The target, a DUF5071 domain-containing protein from Leotiomycetes: MMSSQDRTLSPSQRTLLPKSKMDTEAVEHITHLDACTLEPLIPDLLGWIQDANWPIARPIVELLRKHTSIVVEPVRKILRDEAGEKDDGEWKHNCLTSLVAEMDREYKMLLRKELVRMAKLPTKEEKEWETADTAKEILEELGPFFANNPGILRSM

The starting design, an 87-residue minibinder: SSPLEKLYDFVDKVAEENKDLNEEELADKVIEALENGSSPYIDKEDYPEYQQLVIDRAKSDGYTKELTPEEIIARLKNLIKIIIRSL

Backbone model:
């Protein structure tokens, strides 16, 4: 069973997070953390890519691209509207184009349920940000794998 | 097929045979089957291969410390849960 402790950061962990969209020093320090220390910070770090124009958004994307397997679940929560902000189309778009599209094929497939939903039943915001087309493109890259998983391939 | 694709397929089969189990229970059943070699869908080389898969991914993510056997199994169980959520 999950506990409420899995959802919150300690005060010492919170001191590691950027204090503003301009806090490039915090992101530089975070880049040098070991993966154990970094992993619990990732849900909060993903908040800074809600607007790609924020100065720390790109450095955070570059950092997260080096840790793809531990980024999957936090990204899933965003795509499922479980990360706080409901149906934030820009956030989802940035997650797909900057992170999911750049993941190794093996990690893209771990988000297949969310990709299929966005391709087939996009929300209004997801249509406005063209997430359906992006999700379809990513799903096409997964085609050979889905030959052994009939639930997905039948819907494509 | 890659080790991840093989694991995915096995997890999918266990999930289909156990539709009334929640995520935690399914993941435990998968681990038990791998430890015991008690499924017609696994070879004895599969379990070490899946353990190596999670070791390799931890290294790729920047975990440089050698993982204990307990940490390897915990990471494999977590990967199995991630697969379950993807089904």
């Amino acid at each position: 069973m999950m506990s409420s402790q899995d959802r919150t950061l300690s005060p010492s962990q919170r001191t590691l997070l950027p204090k503003s969209k301009m806090d490039t020093e915090a992101v530089e320090h975070i880049t040098h953390l070991d993966a154990c220390t970094l992993e619990p910070l990732i849900p909060d770090l993903l908040g800074w890519i809600q607007d790609a124009n924020w100065p720390i958004a790109r450095p955070i994307v570059e950092l997260l691209r080096k840790h793809t397997s531990i980024v999957v679940e936090p990204v899933r929560k965003i795509l499922r509207d479980e990360a706080g902000e409901k149906d934030d189309g820009e956030w989802k778009h940035n997650c797909l184009t900057s992170l999911v599209a750049e993941m190794d094929r093996e990690y893209k497939m771990l988000l297949r349920k969310e990709l299929v939903r966005m391709a087939k039943l996009p929300t209004k915001e997801e249509k406005e940000w063209e997430t359906a087309d992006t999700a379809k493109e990513i799903l096409e890259e997964l085609g050979p794998f889905f030959a052994n998983n009939p639930g997905i391939l039948r819907s494509m | 097929s890659s080790p991840l694709e093989k694991l995915y397929d096995f997890v999918d089969k266990v999930a289909e045979e156990n539709k009334d189990l929640n995520e935690e229970e399914l993941a435990d059943k998968v681990i038990e089957a791998l430890e015991n070699g008690s499924s017609p869908y696994i070879d004895k080389e599969d379990y070490p291969e899946y353990q190596q898969l999670v070791i390799d991914r931890a290294k790729s993510d920047g975990y440089t410390k050698e993982l204990t056997p307990e940490e390897i199994i915990a990471r494999l169980k977590n990967l199995i849960k991630i697969i379950i959520r993807s089904l």

The site lay mostly on target helices. The binder's first helix rested against target Glu106, Met109 and Phe145. Its third helix and the following loop reached target Ala35, Cys36, Glu39, His67, Ser69 and Tyr107, while its fourth helix and tail met target Glu73, Arg76, Leu110 and Arg112.

All structures and binding effects described here are computed predictions, not experimental findings. Every substitution was in the binder, and each mutant was compared with the parent, meaning the best design up to that point.

The first mutant changed Asp9 to Asn, in the first helix, where the aspartate only grazed target Asn148. It scored above the starting design and became the parent. Asn9 formed a hydrogen bond with target Asn149, plausibly because an amide can donate as well as accept such bonds. Elsewhere, binder Ser2 gained a hydrogen bond to target Glu106, while binder Ser86 lost those to target Arg76 and the Leu110 backbone.

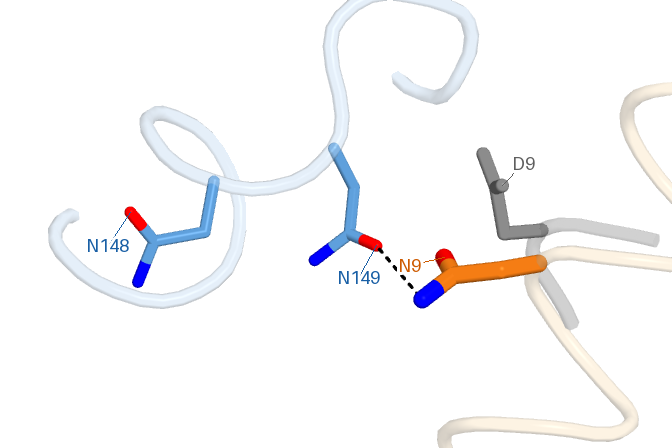
Asp9 to Asn near target Asn148 and Asn149, with the old side chain in gray, the new one in orange and target residues in blue. Each close-up shows one of several predicted models, with close polar atoms joined by dashes; only those that persist from model to model count as bonds in the text.

Next, Glu16 to Thr was paired with Tyr63 to Leu. Glu16, in the first helix, had a salt bridge with target Arg154, and Tyr63, in a loop, lay against target Ala35 and Cys36 and hydrogen-bonded to Glu39. This mutant scored far below the parent, and the model could not place it reliably. Losing the ring, the salt bridge or both may have been responsible.

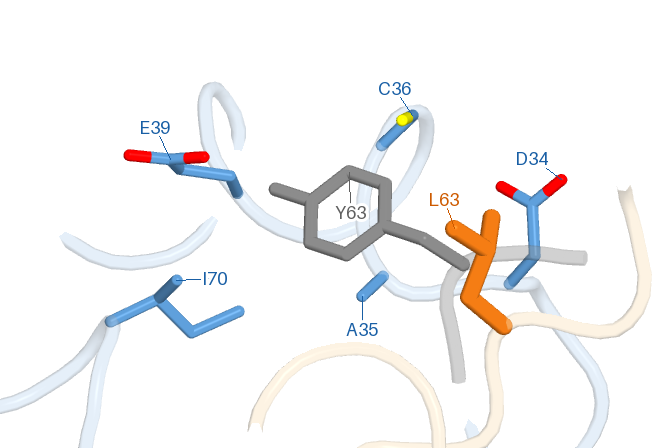
Tyr63 to Leu beside target Ala35, Cys36, Glu39 and Ile70.

Ser2 to Thr came with Ile82 to Ser. Ser2 hydrogen-bonded to target Glu106, while Ile82, in the fourth helix, leaned on target Glu73 and Leu110 and bonded to Arg76 through its backbone. The pair scored above the parent, and both were carried forward. Thr2 only brushed target Glu106, but Ser82 kept the backbone bond and added side-chain hydrogen bonds to target Glu73 and Arg76. A small hydroxyl probably suited these charged neighbours better than a hydrocarbon, although neither substitution was tested alone. Binder Asp61 also gained backbone partners in target Thr68 and Ser69.

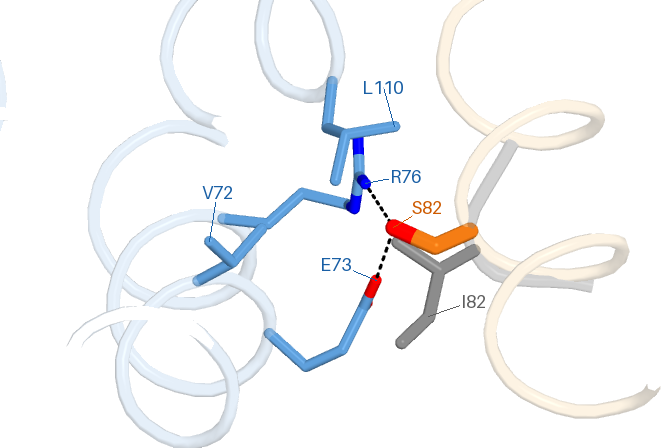
Ile82 to Ser among target Val72, Glu73, Arg76 and Leu110.

Another mutant combined Glu5 to Arg, Tyr8 to Asp, Glu16 to Leu and Leu79 to Phe. Glu5 had a salt bridge with target Arg105, and both it and Tyr8 lay on target Met109 and Phe145, with Tyr8 also bonding to Arg112. Glu16 skimmed target Arg154, and Leu79, in the fourth helix, touched target Leu110. The result fell far below the parent, with no dependable binding mode. Reversing a paired charge and putting a carboxylate on a hydrophobic patch were both plausible causes.

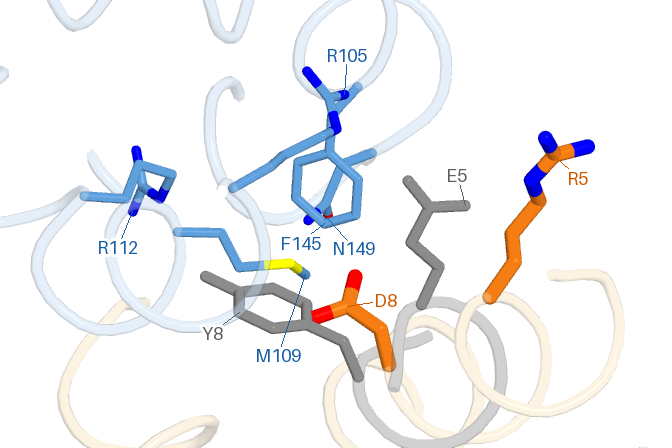
Tyr8 to Asp and Glu5 to Arg, overlaid on the parent's pose, near target Arg105, Met109, Arg112 and Phe145.

Asp12 to Ala removed a first-helix side chain from a residue that held target Arg154 by a salt bridge and a backbone hydrogen bond. The mutant scored level with the parent and was not kept. Ala12 had no lasting contact with the target, which suggested that this charge pair contributed little.

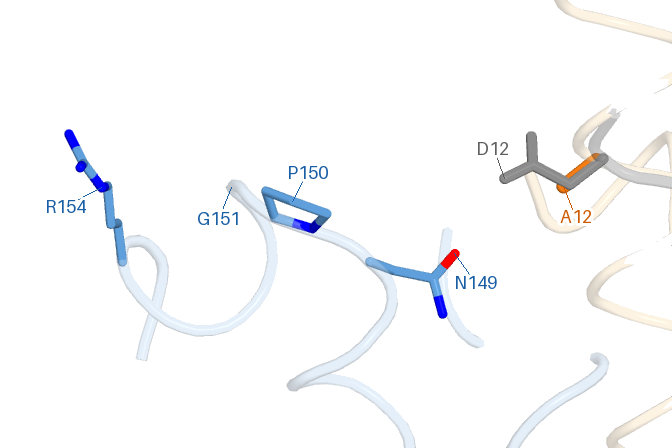
Asp12 to Ala near target Asn149, Pro150, Gly151 and Arg154.

Leu4 to His and Ser82 to Arg were then made together. Leu4, early in the first helix, nestled against target Glu106 and Met109, and Ser82 bonded to target Glu73 and Arg76. This mutant scored below the parent. His4 kept the leucine's neighbours, reached target Leu110 and bonded to the Glu106 backbone. Arg82 rested on target Glu73 and Leu110 but made none of the serine's hydrogen bonds. Their loss was a likely cost, though the histidine could have contributed.

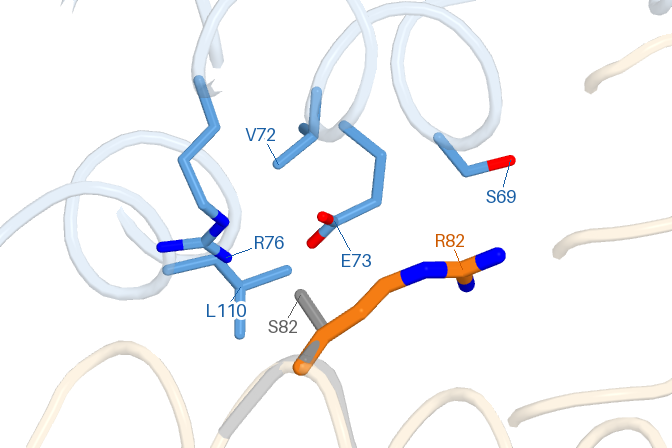
Ser82 to Arg beside target Glu73, Arg76 and Leu110.

Glu17 to Asp shortened a first-helix residue that had no regular partner on the target. The score stayed about the same, and the parent was retained. Asp17 made no lasting contact either, as expected for a conservative change away from the interface.

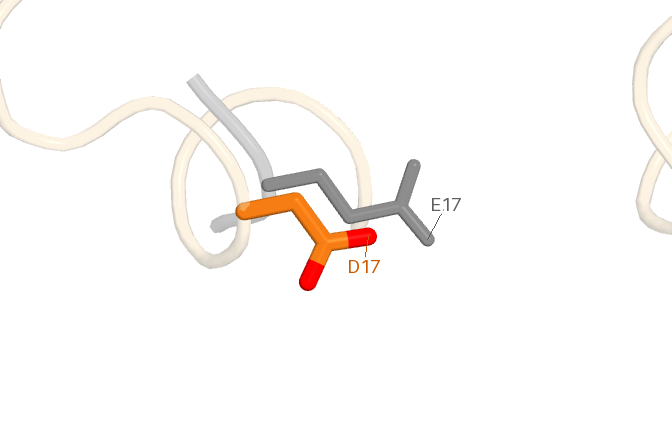
Glu17 to Asp, with no target residue close enough to be drawn.

Asp12 to Ala returned alongside Tyr63 to Phe. Asp12 paired with target Arg154, while Tyr63 covered target Ala35 and Cys36 and hydrogen-bonded to Glu39 and the Ala35 backbone. The mutant roughly matched the parent and was set aside. Ala12 again lost touch with the target, whereas Phe63 lay on target Ala35, Cys36 and Ile70. Since the alanine alone had made little difference, the tyrosine hydroxyl appeared dispensable so long as the ring remained.

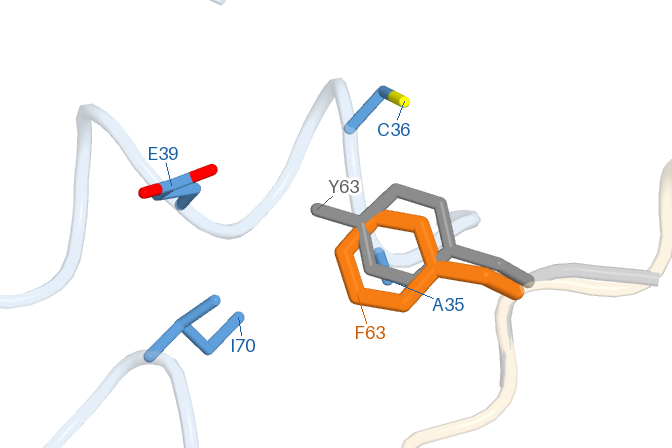
Tyr63 to Phe against target Ala35, Cys36, Glu39 and Ile70.

Tyr63 to His altered the same loop residue by itself, replacing the ring that sat on target Ala35 and Cys36 and reached Glu39. It scored below the parent. His63 touched only target Ala35, so a smaller, more polar ring seemed to cover this largely hydrophobic patch less well.

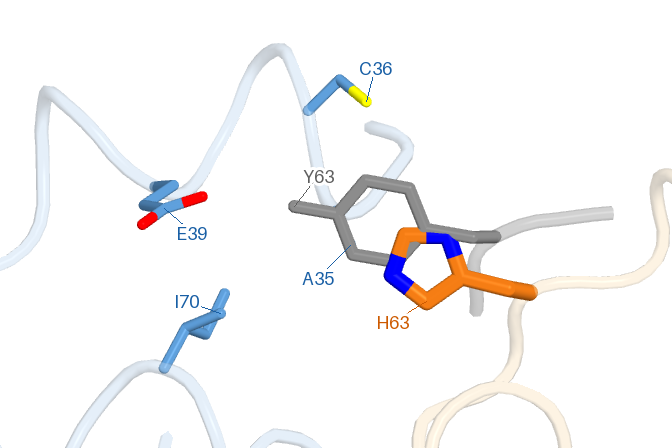
Tyr63 to His near target Ala35, Cys36, Glu39 and Ile70.

The next mutant carried Lys13 to Asn, Glu16 to Ala, Arg57 to Ile and Tyr63 to Phe. Lys13 had no regular target partner, Glu16 skimmed target Arg154, Arg57 in the third helix lay along target Tyr107, and Tyr63 held its contacts with target Ala35, Cys36 and Glu39. The combination scored above the parent, and all four substitutions were carried forward.

Asn13 and Ala16 made no lasting contacts, Ile57 lightly met target Ser69 and Tyr107, and Phe63 again extended to target Ile70. Binder Asp61 gained a hydrogen bond to the Ile70 backbone and binder Thr2 gained one to target Glu106, while binder Leu4 and Leu79 left target Met109 and Leu110, respectively. A slight reseating may have helped, but no single substitution could take the credit.

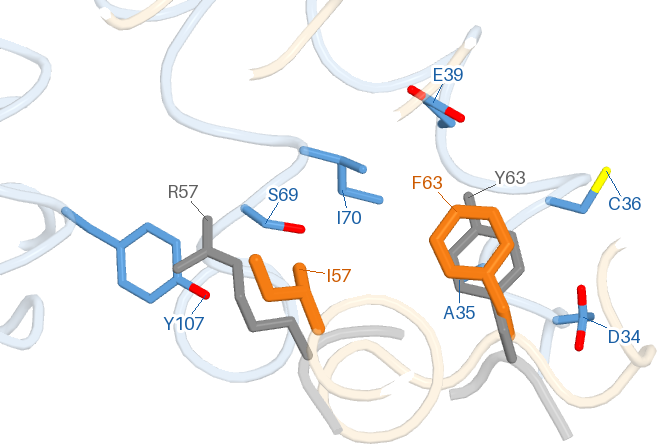
Tyr63 to Phe and Arg57 to Ile, with target Ala35, Cys36, Ser69, Ile70 and Tyr107.

The first helix then received Leu4 to Val, Tyr8 to Glu, Asp12 to Ala and Asn13 to Trp. Leu4 touched target Glu106, Tyr8 lay on target Met109 and Ile152, Asp12 grazed target Gly151 and Ile152, and Asn13 had no partner. Scoring far below the parent, this mutant could not be docked with confidence. An acid had again replaced Tyr8 on a hydrophobic surface, making it a reasonable suspect among the four changes.

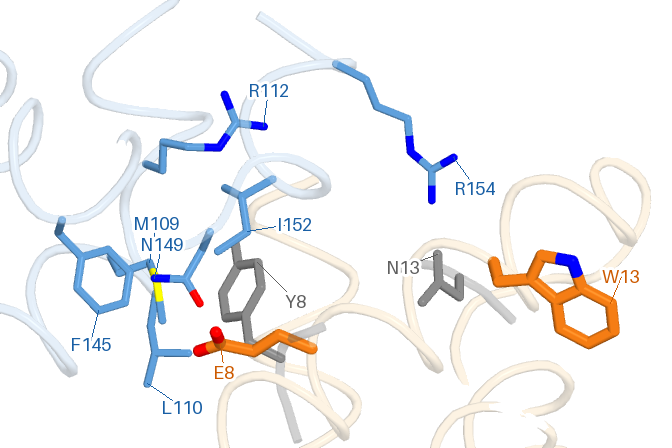
Tyr8 to Glu and Asn13 to Trp, overlaid on the parent's pose, near target Met109, Phe145, Ile152 and Arg154.

Ser86 to Asp changed the end of the fourth helix, where the serine sat against target Leu110 and its backbone bonded to target Arg112. This single substitution put the mutant far below the parent and left its placement uncertain. An acid might have seemed a good match for target Arg112 and Lys113, but the space beside Leu110 was probably too confined for a larger, charged group that prefers to stay hydrated.

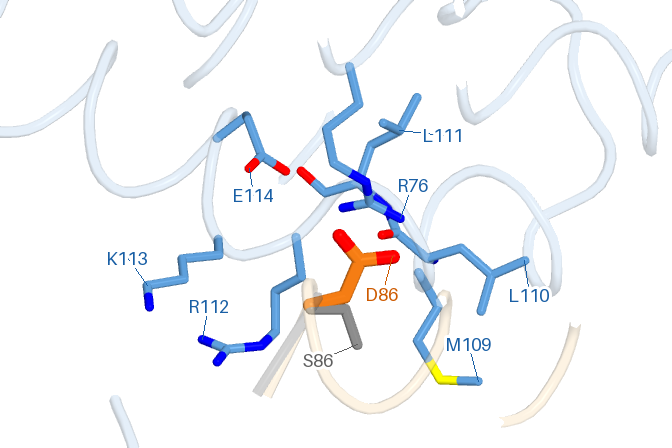
Ser86 to Asp, overlaid on the parent's pose, near target Arg76, Leu110, Arg112 and Lys113.

Leu4 to Tyr, Glu5 to Asp, Ser82 to Thr and Ser86 to Asp followed as a set. Leu4 touched target Glu106, and Glu5 sat near that same acid while resting on target Phe145. Ser82 bonded to target Glu73 and Arg76, and Ser86 met target Leu110 and Arg112. The score dropped far below the parent's, and no trustworthy complex emerged. Asp86 had done as much alone, so little could be learned about the other three.

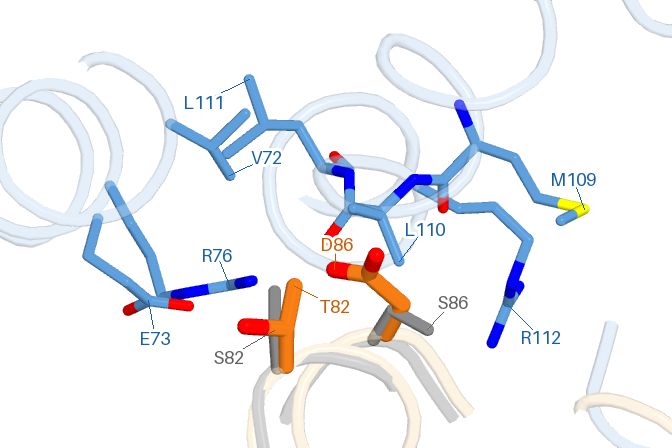
Ser82 to Thr and Ser86 to Asp, overlaid on the parent's pose, near target Glu73, Arg76, Leu110 and Arg112.

Asp12 to Ala was tried on the current parent, in which the aspartate only brushed target Gly151 and Ile152. It scored about the same and was not adopted. Ala12 settled against target Ile152, while binder Arg75 lost a salt bridge with target Glu39. Position 12 again appeared to matter little.

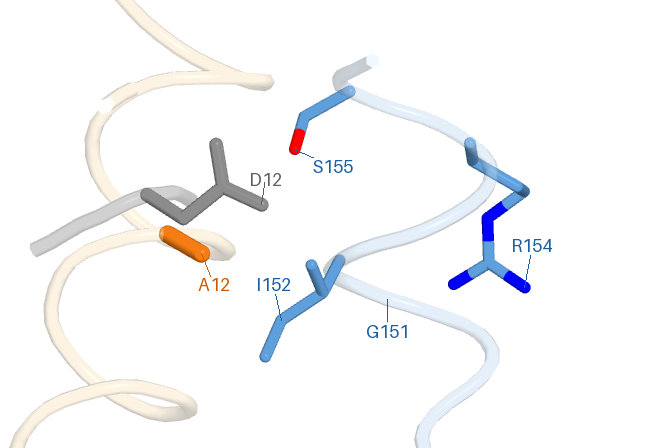
Asp12 to Ala beside target Gly151, Ile152 and Arg154.

Leu4 to Thr, Asp12 to Glu, Asn13 to Tyr and Ser86 to Asn made up another mutant. Leu4 had rested on target Glu106, Asp12 had skimmed target Gly151 and Ile152, Asn13 had been free, and Ser86 had met target Leu110 and Arg112. It came in far below the parent, without a reliable position on the target. If Asn86 was the cause, size mattered there even without charge, but the accompanying changes left that open.

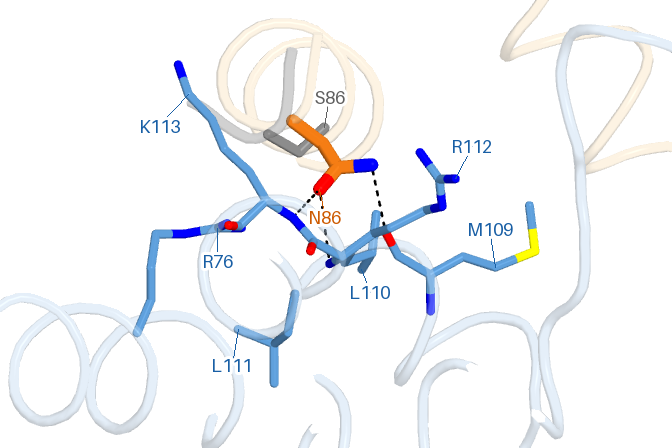
Ser86 to Asn near target Arg76, Leu110 and Arg112.

Ser60 to Glu, in the third helix, was combined with Ser82 to Val, Ile83 to Met and Leu87 to His. Ser82 held its bonds to target Glu73 and Arg76. The other contacts were light: Ser60 with target Lys66, Ile83 with target Leu110, and Leu87 with target Arg112 and Lys113. This mutant scored far below the parent, and its binding mode was unresolved. Valine could not supply the serine's side-chain hydrogen bonds, which was one possible explanation.

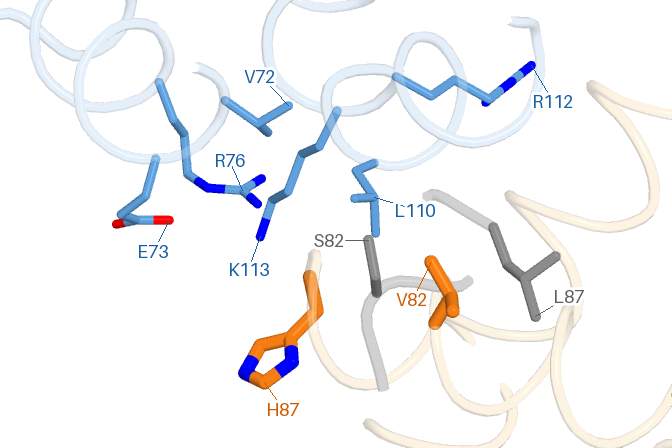
Ser82 to Val and Leu87 to His near target Glu73, Arg76, Arg112 and Lys113.

Ile83 to Leu swapped one isomer for another in the fourth helix, where the isoleucine just reached target Leu110. The mutant landed far below the parent. Leu83 packed more fully on target Leu110, yet binder Gly62 and Thr64 lost their hydrogen bonds to target Ala35 and Asp34. The local contacts did not explain the drop, though the altered shape may have shifted the binder enough to loosen that loop.

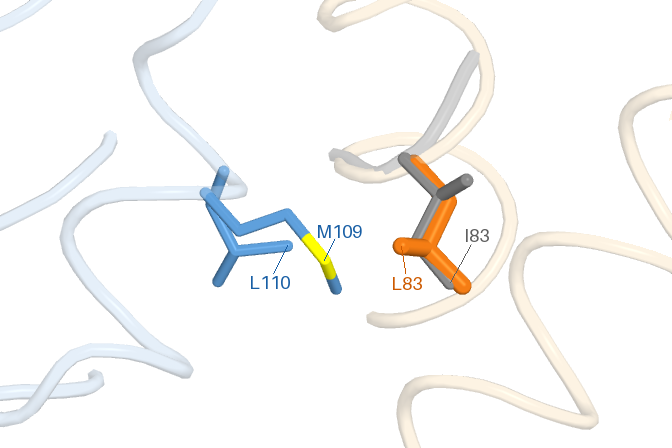
Ile83 to Leu beside target Met109 and Leu110.

Phe63 to Ile was joined by Ser82 to Asn. Phe63 covered target Ala35, Cys36 and Ile70, and Ser82 bridged target Glu73 and Arg76. Together they scored far below the parent. Ile63 reached only target Ala35, Asn82 bonded only to target Arg76, and binder Asp61 lost its backbone partners in target Ser69 and Ile70. Weakening two separate anchors at once probably accounted for the fall.

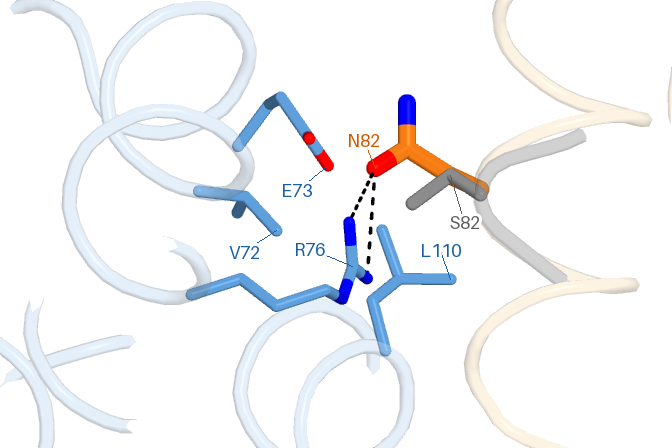
Ser82 to Asn among target Val72, Glu73, Arg76 and Leu110.

The best design overall was the parent that carried Ser2 to Thr, Asp9 to Asn, Lys13 to Asn, Glu16 to Ala, Arg57 to Ile, Tyr63 to Phe and Ile82 to Ser. It scored far above the starting design, with a confidently predicted interface.

Its sequence: STPLEKLYNFVDNVAAENKDLNEEELADKVIEALENGSSPYIDKEDYPEYQQLVIDIAKSDGFTKELTPEEIIARLKNLIKSIIRSL

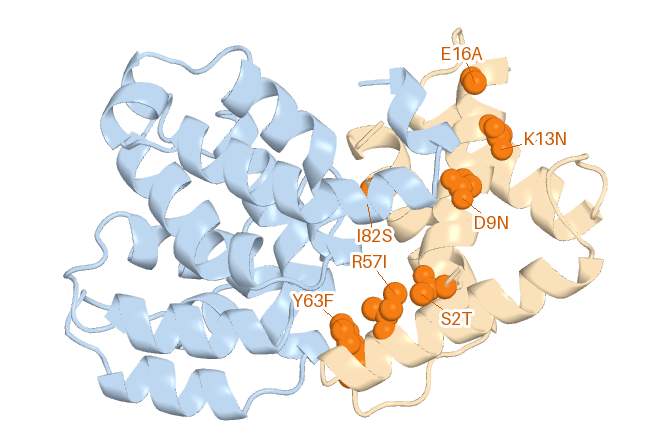
The whole final complex, with the target in pale blue, the binder in pale orange and the side chains that differ from the start as orange spheres.

For this target, the predictions favored a six-membered aromatic ring, Phe or Tyr, at binder position 63 over target Ala35 and Cys36. Around it, binder Asp61 bonded to the target stretch from His67 to Ile70, and binder Gly62 and Thr64 held target Ala35 and Asp34. In the fourth helix they favored Ser82 between target Glu73 and Arg76, with Ile83 and a small, neutral Ser86 beside target Leu110. Binder Arg75 and Arg85 added salt bridges to target Glu39 and Glu73, although neither was varied. In the first helix, the favored designs kept Leu4 by target Glu106 and Tyr8 on the hydrophobic surface around target Met109. They also had Asn rather than Asp at position 9, while positions 12 and 17 tolerated the changes tested singly.

The clearest things to avoid, each predicted to do harm alone, were Asp at binder position 86, Leu at 83 and His at 63. With less certainty, because they came only in combinations, the predictions also disfavored acids at position 8, aliphatic side chains at 63, and anything larger than serine at 82.